# Editing a minibinder against a Lactobacillus ArpU family regulator

The starting design was a helical minibinder of 64 residues, and it had no reliable modeled placement on its target, an ArpU family transcriptional regulator from Lactobacillus.

Target sequence, possibly a single domain: MDLFADVDFDKTANRVDKLLKSKLPRLARRCGRSLTDLSSPQLSSASSHSNRTDGQERMMVNSFSIGKVVDAICQTIYHCSDTSRIVLIGNYIKYIPQEQLIMMLPYEKTYYYSQLKPIALNEFADSYDYWQDQCDVELEDKIDLHVYVDN

Starting binder: DEEERLEALFRSYLEEGDADKFIDLLFAVPERAQRSKNPERRRPFLALAKSMFEIFERYRRRSQ

In silico complex, binder last:
């Protein structure tokens, strides 16, 4: 592996966006959590699965390993820089519409789309590997979110 | 004035230096605005959130 391999900034941001937009809410539900429960960066409350109803035993086993992935995602978001954290929470935890989120930020719309949001998504990708390890994500569940430039 | 009370609470959180509470308050403003179905009534709350963000950014620069 080349330690200095070039990362495709835009494709990496897109991969992170897909993870957070389409997979995170499904993963949270599968481990018995709501996205509002994810607004706090506390690992001890993230390990609780008391929101099960008449769930199957197979679902309980899967929800434990899924819980580690959700924990890693939450830790990654809440350890980003403050600006990136606001962008990520607004888009993927609070589901604030893009125009409203942009209006509450002191940045122009063009800068938000060309720089601010892609930077936040790449910042997520840069630290997600560390948090997967810290949250004991199973080897088969680990992913590298970076998309590398060919050659 | 609701905007003035929110700004005062926000400045209190800045003095405490609690970035997590500050960010939580920042998002509470647009959430309160969402209770109104009229987009025109949301604009002042979004402007308030933008002002809070600008103050937060200035505070971060001073704290090194």
């Amino acid at each position: 592996m080349d330690l200095f391999a070039d990362v495709d900034f835009d494709k990496t941001a897109n991969r992170v966006d897909k993870l957070l937009k389409s997979k995170l809410p499904r993963l949270a539900r599968r481990c018995g959590r709501s996205l509002t429960d994810l607004s706090s960066p506390q690992l001890s409350s993230a390990s609780s699965h008391s929101n099960r109803t008449d769930g199957q035993e197979r679902m309980m086993v899967n929800s434990f390993s899924i819980g580690k992935v959700v924990d890693a995602i939450c830790q990654t978001i809440y350890h980003c820089s403050d600006t990136s954290r606001i962008v990520l929470i607004g888009n993927y935890i609070k589901y604030i519409p893009q125009e409203q989120l942009i209006m509450m930020l002191p940045y122009e719309k063009t800068y938000y789309y060309s720089q601010l949001k892609p930077i936040a998504l790449n910042e997520f990708a840069d630290s997600y590997d560390y948090w997967q390890d810290q949250c004991d994500v199973e080897l088969e569940d680990k992913i590298d979110l970076h998309v590398y430039v060919d050659n | 004035d609701e905007e003035e009370r929110l700004e005062a609470l926000f400045r209190s959180y800045l003095e405490e230096g609690d970035a997590d509470k500050f960010i939580d308050l920042l998002f509470a403003v647009p959430e309160r605005a969402q209770r109104s179905k009229n987009p025109e009534r949301r604009r002042p709350f979004l402007a308030l959130a933008k002002s809070m963000f600008e103050i937060f950014e200035r505070y971060r620069r001073r704290s090194q």

Every structure and binding outcome here was predicted from a modeled interface, not measured. Each candidate carried one edit to the parent sequence, meaning the best design up to that point, and was compared with it.

## Leu26Phe

Predicted affinity following Leu26Phe turned out higher. The binder now settled into a defined pose, with the new ring on its helix 2 resting against target Ile86 and Met104. The larger side chain plausibly bridged these hydrophobic residues and gave the binder an anchor. This candidate became the parent sequence.

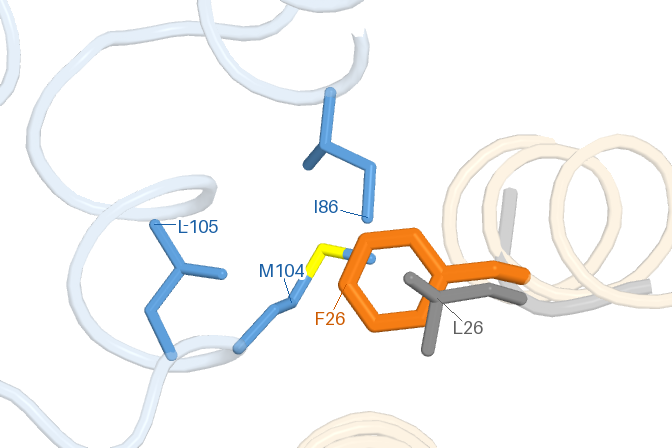
Leu26Phe near target Ile86, Met104 and Leu105, with the old side chain gray, the new one orange and target residues blue. Only one of the repeated predictions is pictured each time, with dashes for its possible hydrogen bonds; a bond that most other predictions lack is treated as absent in the text.

## Phe26Thr

One would expect the Phe26Thr variant to bind far more weakly than the parent sequence. Phenylalanine had lain against target Ile86 and Met104, whereas threonine left the binder without a dependable pose. A short, partly polar side chain presumably could not cover that greasy patch. Phe26 stayed.

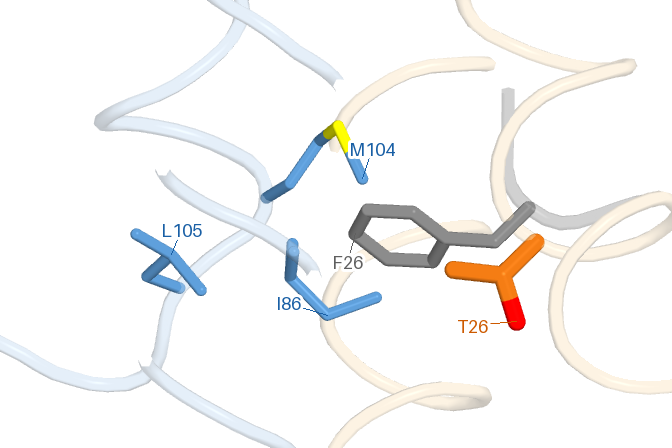
Phe26Thr beside target Ile86, Met104 and Leu105.

## Lys50Gln

The modeled complex suggested that Lys50Gln loosened binding. Both side chains, on binder helix 3, lay along target Met104, Leu105 and Pro106, and glutamine added a hydrogen bond to the Leu105 backbone. Elsewhere, binder Ile23 reached target Arg85, while binder Glu31 lost its salt bridge to target Lys94. Lysine's longer hydrocarbon stem may have suited this surface better, though the contacts did not settle the cause. Lys50 was kept.

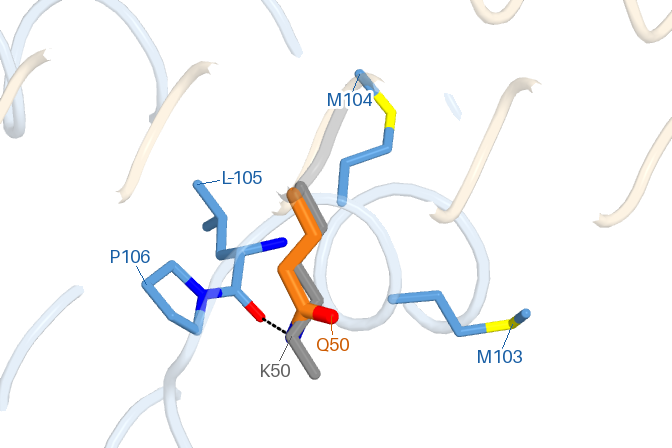
Lys50Gln alongside target Met103, Met104, Leu105 and Pro106.

## Phe27Leu

For Phe27Leu, predicted binding was much higher. On binder helix 2, phenylalanine had touched target Ile86, Ile89, Gly90, Lys94 and Ile96. Leucine retained only Ile86, Ile89 and Lys94, and the salt bridge from binder Glu31 disappeared.

However, binder Phe26 now reached target Leu105, and binder Val29 met target Met104. The smaller side chain probably let the helix seat more snugly. This candidate, carrying Leu26Phe/Phe27Leu, became the parent sequence.

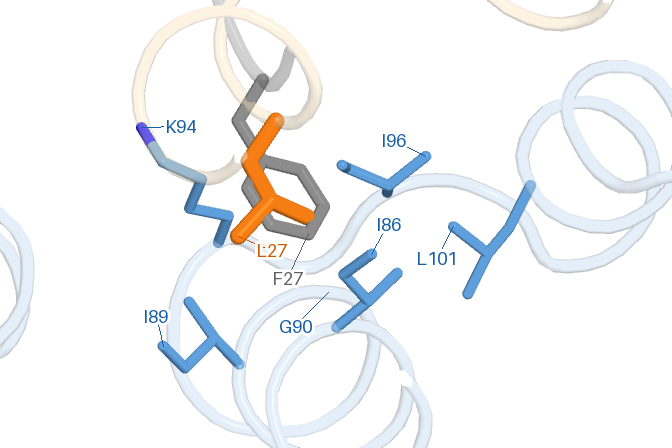
Phe27Leu among target Ile86, Ile89, Gly90, Lys94, Ile96 and Leu101.

## Gln34Asn

Computed affinity following Gln34Asn was essentially unchanged. Glutamine, further along binder helix 2, had made no lasting contact with the target, and asparagine only grazed target Gln100. Exchanging one amide for another at the rim apparently mattered little, and the edit was not kept.

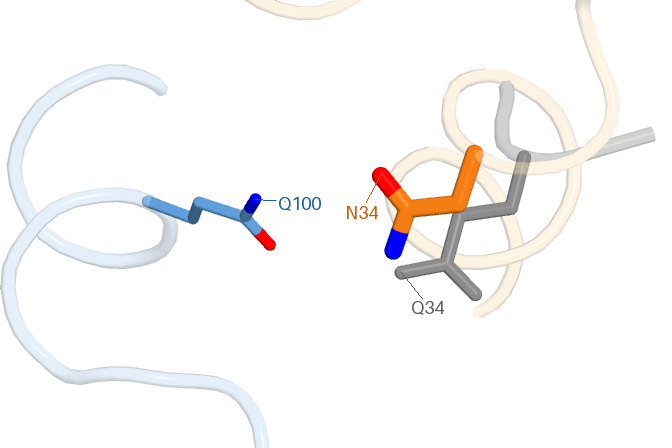
Gln34Asn near target Gln100.

## Phe53Tyr

The Phe53Tyr variant would be expected to bind about as tightly as the parent sequence. Either ring, projecting from binder helix 3, sat against target Ile86, Leu105 and Pro106. Tyrosine also hydrogen-bonded to target Thr83, but a hydroxyl gives up bonds to water to make such a contact, which may have canceled the benefit. Phe53 remained.

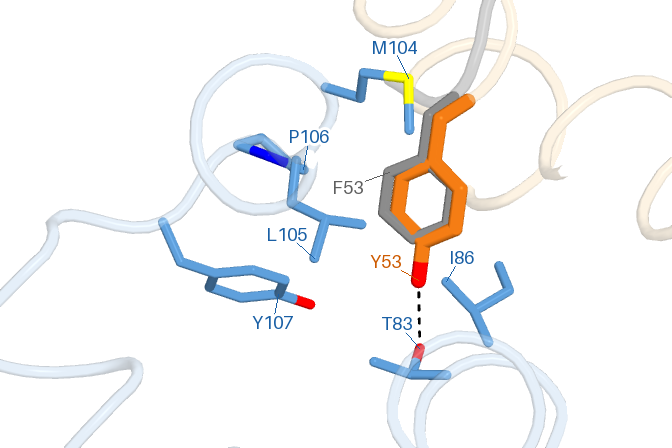
Phe53Tyr with target Thr83, Ile86, Met104, Leu105, Pro106 and Tyr107.

## Ala49Tyr

Modeling suggested that Ala49Tyr greatly loosened binding. The alanine methyl on binder helix 3 had sat directly against target Met104, and with tyrosine there, no reliable placement emerged. The likely explanation was a lack of room for a ring. The edit was dropped.

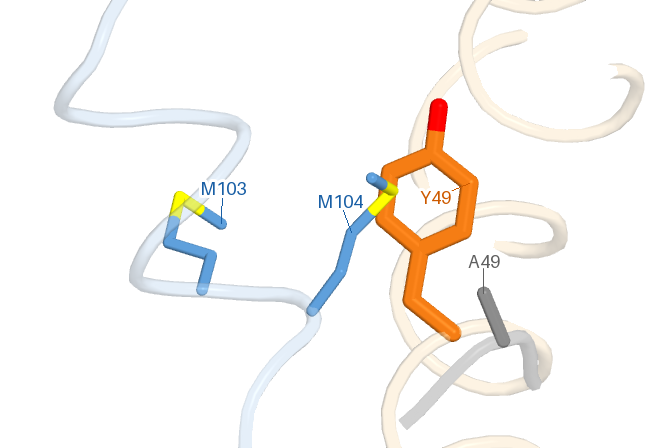
Ala49Tyr near target Met103 and Met104, with the variant overlaid on the parent's pose.

## Ala49Val

For Ala49Val, predicted binding was much lower. Valine still touched target Met104, but binder Val29 lost its hold on that methionine, while binder Pro30 picked up target Gln100. Together with the tyrosine result, this pointed to a tight space where even a modest increase in bulk disturbed the fit. Valine is also less comfortable in a helix. Ala49 stayed.

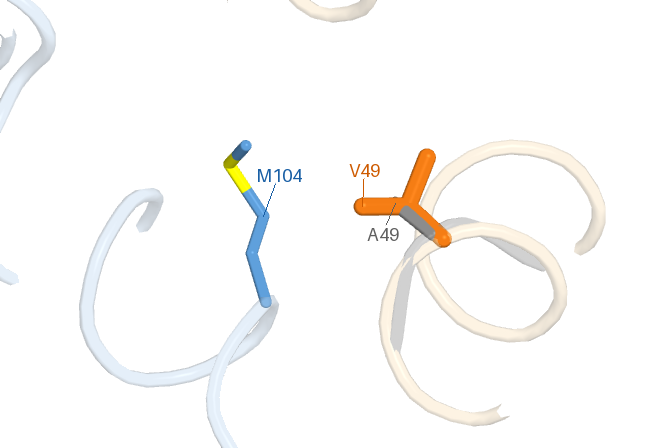
Ala49Val against target Met104.

## Asp1Ser

Modeled affinity following Asp1Ser came out about the same. Neither residue, at the binder's N-terminal tip, made a persistent contact with the target, so removing the charge had no evident interaction to disrupt. The parent sequence was retained.

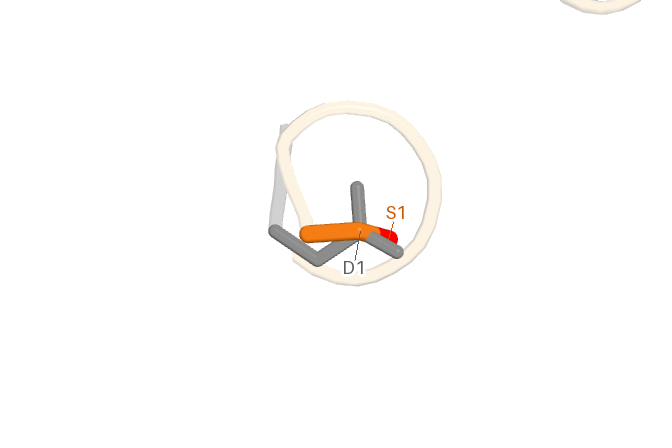
Asp1Ser, with no target residue close enough to draw.

## Glu57Asn

One would expect Glu57Asn to leave binding roughly as tight as before. Glutamate on binder helix 3 had hydrogen-bonded to target Tyr107, which the shorter asparagine merely brushed. That bond apparently contributed little, as is common where water competes for polar groups. Glu57 was kept.

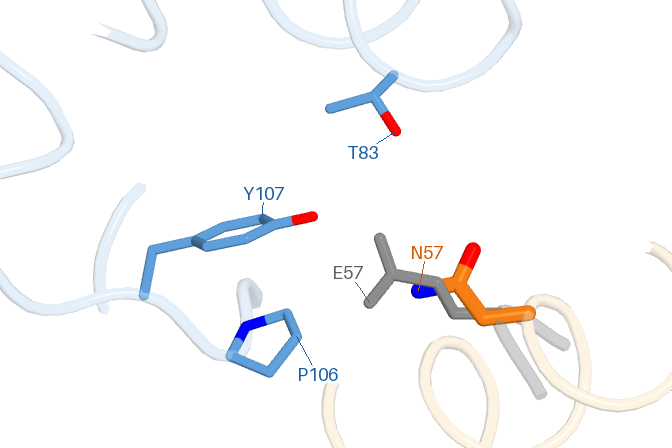
Glu57Asn near target Thr83, Pro106 and Tyr107.

## Val29Leu

The modeled complex indicated that Val29Leu weakened binding. Valine on binder helix 2 had rested on target Met104, but leucine, despite its greater length, held no stable target contact. New contacts from binder Pro30 to target Gln100 and binder Phe53 to target Tyr107 did not compensate. Shape seemed to matter here as well as hydrophobicity, and Val29 stayed.

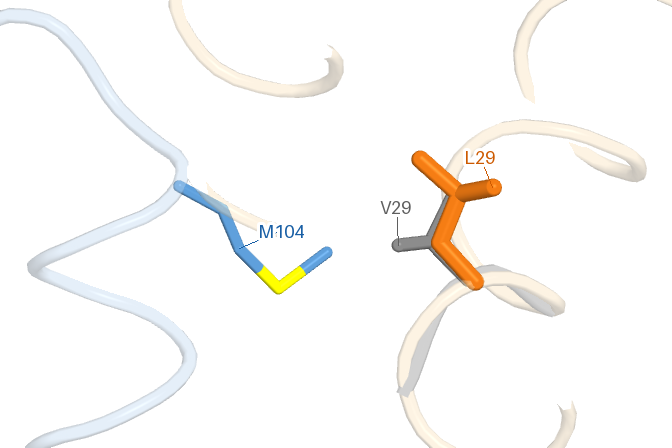
Val29Leu beside target Met104.

## Leu46Trp

For Leu46Trp, computed binding held about steady. Like leucine, tryptophan on binder helix 3 covered target Gln100, Met103 and Met104, and binder Phe53 additionally reached target Tyr107. This position evidently had room for a large ring but offered no clear reward for it. The edit was not carried forward.

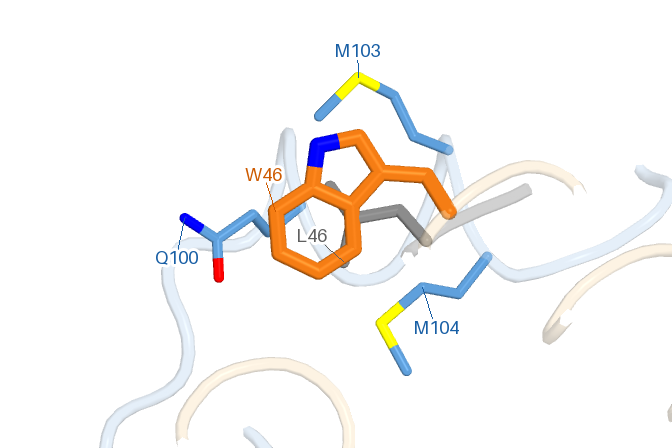
Leu46Trp against target Gln100, Met103 and Met104.

## Pro30Tyr

Predicted affinity following Pro30Tyr turned out lower. Proline on binder helix 2 had nestled against target Ile96 and Met104, and tyrosine extended this to Pro97 and Gln100. Binder Glu31 regained its salt bridge to target Lys94, and binder Glu57 and Arg60 hydrogen-bonded to target Thr83.

Meanwhile, binder Leu27 parted from target Ile86, Val29 from target Met104, and Leu46 from target Gln100. The ring seemed to have traded close packing for less useful polar contacts. Pro30 was retained.

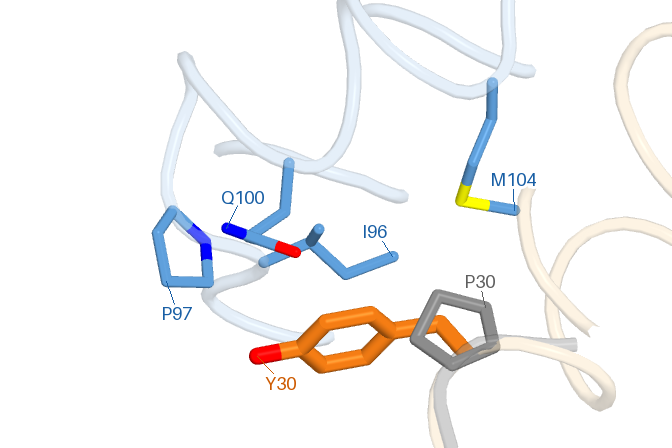
Pro30Tyr with target Ile96, Pro97, Gln100 and Met104.

## Ser63Tyr

The Ser63Tyr variant would be expected to bind about as well as the parent sequence. This position lay in the binder's C-terminal tail, where neither serine nor tyrosine engaged the target consistently. The added ring had no apparent partner, and the edit was set aside.

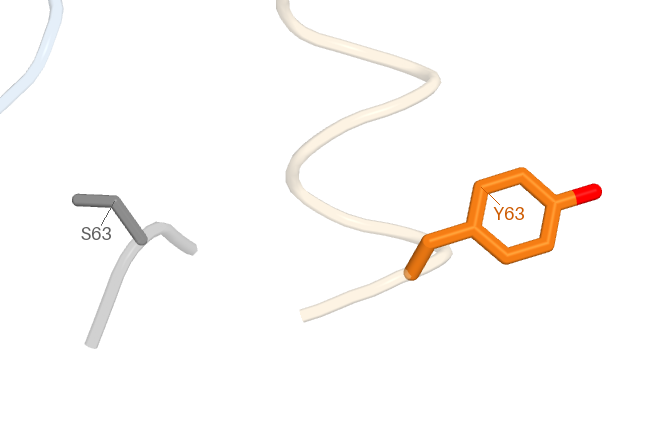
Ser63Tyr, with the old binder overlaid on the new pose and no target residue near enough to draw.

## Leu46Val

Modeling suggested that Leu46Val loosened binding. Valine kept target Met103 and Met104 but no longer reached Gln100, which binder Pro30 touched instead. Since tryptophan had been tolerated, the position seemed to need at least leucine's reach, although valine's poorer fit to a helix could also have contributed. Leu46 stayed.

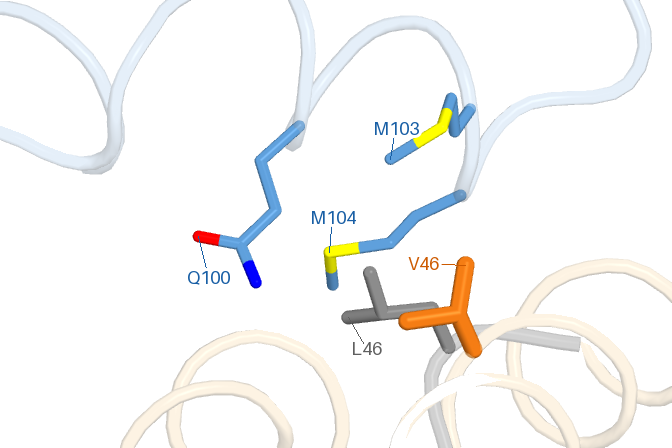
Leu46Val near target Gln100, Met103 and Met104.

## Val29Arg

For Val29Arg, predicted binding was far lower. Valine's contact with target Met104 gave way to a complex with no trustworthy pose. Leucine had already suggested that longer side chains fitted poorly, and arginine probably added the cost of placing a charge beside a hydrophobic surface. The edit was discarded.

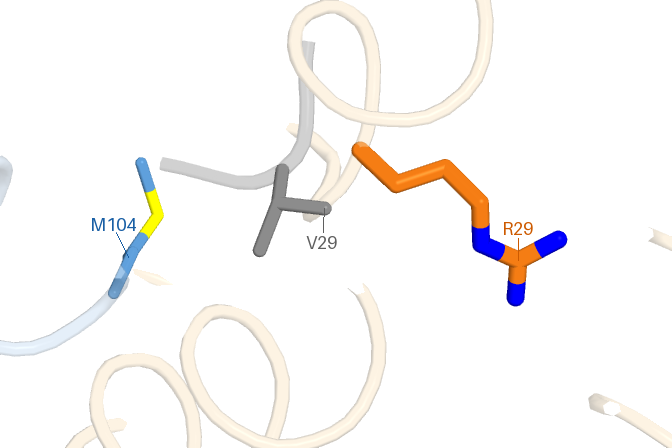
Val29Arg near target Met104, with the variant superimposed on the parent's pose.

## Pro30Asn

Computed affinity following Pro30Asn fell sharply. Asparagine preserved proline's contacts with target Ile96 and Met104, and it also engaged target Gln100, with hydrogen bonds through both backbone and side chain. Binder Glu31 paired with target Lys94, and binder Gln34 met target Pro97.

These gains did not explain the outcome. Because tyrosine had also fared poorly, proline's compact nonpolar ring, or the shape it imposed on helix 2, may have been what mattered. Pro30 remained.

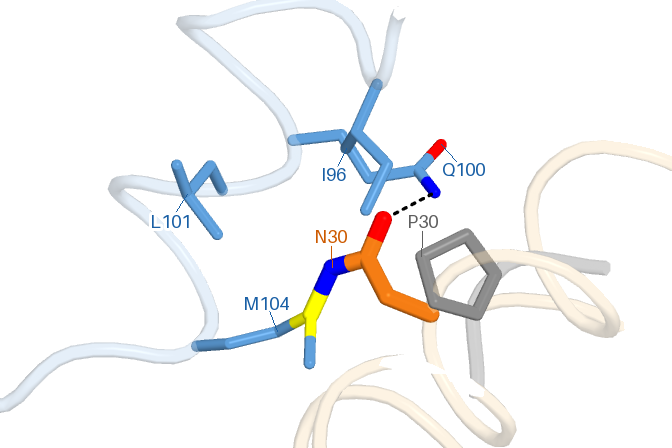
Pro30Asn among target Ile96, Gln100, Leu101 and Met104.

## Ile23Tyr

One would expect the Ile23Tyr variant to bind much more weakly than the parent sequence. Isoleucine on binder helix 2 had sat against target Asp82 and Ile86, whereas tyrosine lay against Ile89 and Lys94 in a shifted pose. Binder Asp20 lost its salt bridge to target Arg85, Val29 left target Met104, and Phe56 left target Asp82. The ring was probably too bulky for the original seat, so Ile23 stayed.

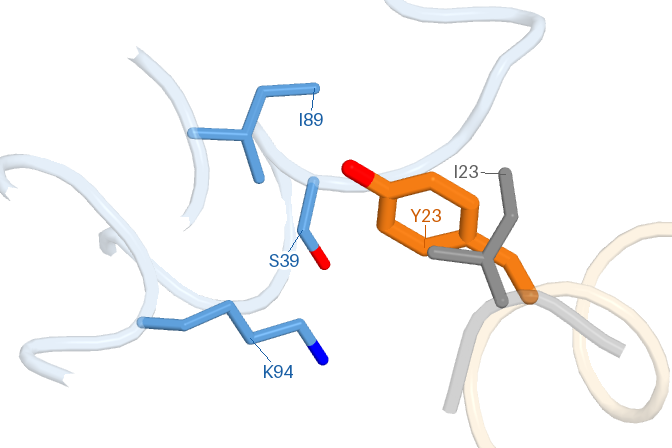
Ile23Tyr with target Ser39, Ile89 and Lys94, the old binder overlaid on the new pose.

## The resulting design

The best design was Leu26Phe/Phe27Leu. It had a confidently modeled interface and was predicted to bind far better than the starting design.

Final binder: DEEERLEALFRSYLEEGDADKFIDLFLAVPERAQRSKNPERRRPFLALAKSMFEIFERYRRRSQ

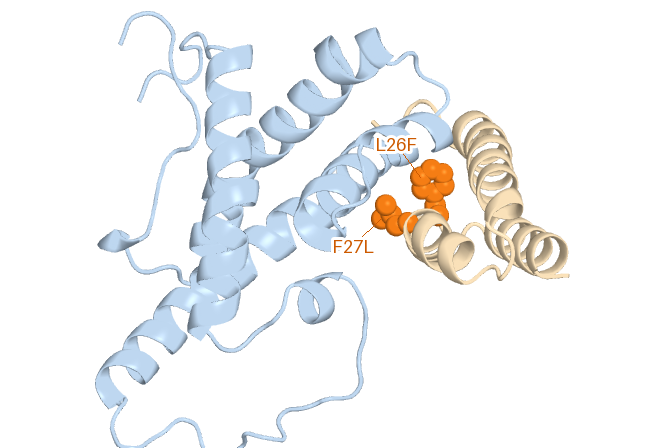
The whole final complex, with the target pale blue, the binder pale orange and the side chains changed from the start shown as orange spheres.

## What this target wants from a binder

The predictions favored close hydrophobic packing from binder helices 2 and 3 around target Ile86, Met104, Leu105 and Pro106. On helix 2, that meant an aromatic anchor, Phe26, spanning target Ile86, Met104 and Leu105, next to the smaller Leu27 against target Ile86, Ile89 and Lys94. Compact nonpolar residues completed this face: Ile23 against target Asp82 and Ile86, Val29 against Met104, and Pro30 against Ile96 and Met104.

On binder helix 3, the models favored leucine or tryptophan at 46, a side chain as small as alanine at 49, and lysine over glutamine at 50. Either phenylalanine or tyrosine served at 53.

Around this core, binder Asp20 paired with target Arg85, Arg43 lay on target Met103, Glu54 on target Pro106, and Phe56 on target Asp82, but their importance went untested. The edits at binder positions 1, 34, 57 and 63 made little predicted difference.

The predictions argued against added bulk at binder positions 23, 29, 30 and 49, a return to phenylalanine at 27, shorter side chains at 26 and 46, and polar replacements at 26, 29 and 30. No candidate that added a hydrogen bond or salt bridge improved on its parent's predicted binding, so on this surface the models favored getting side-chain size and shape to fit first.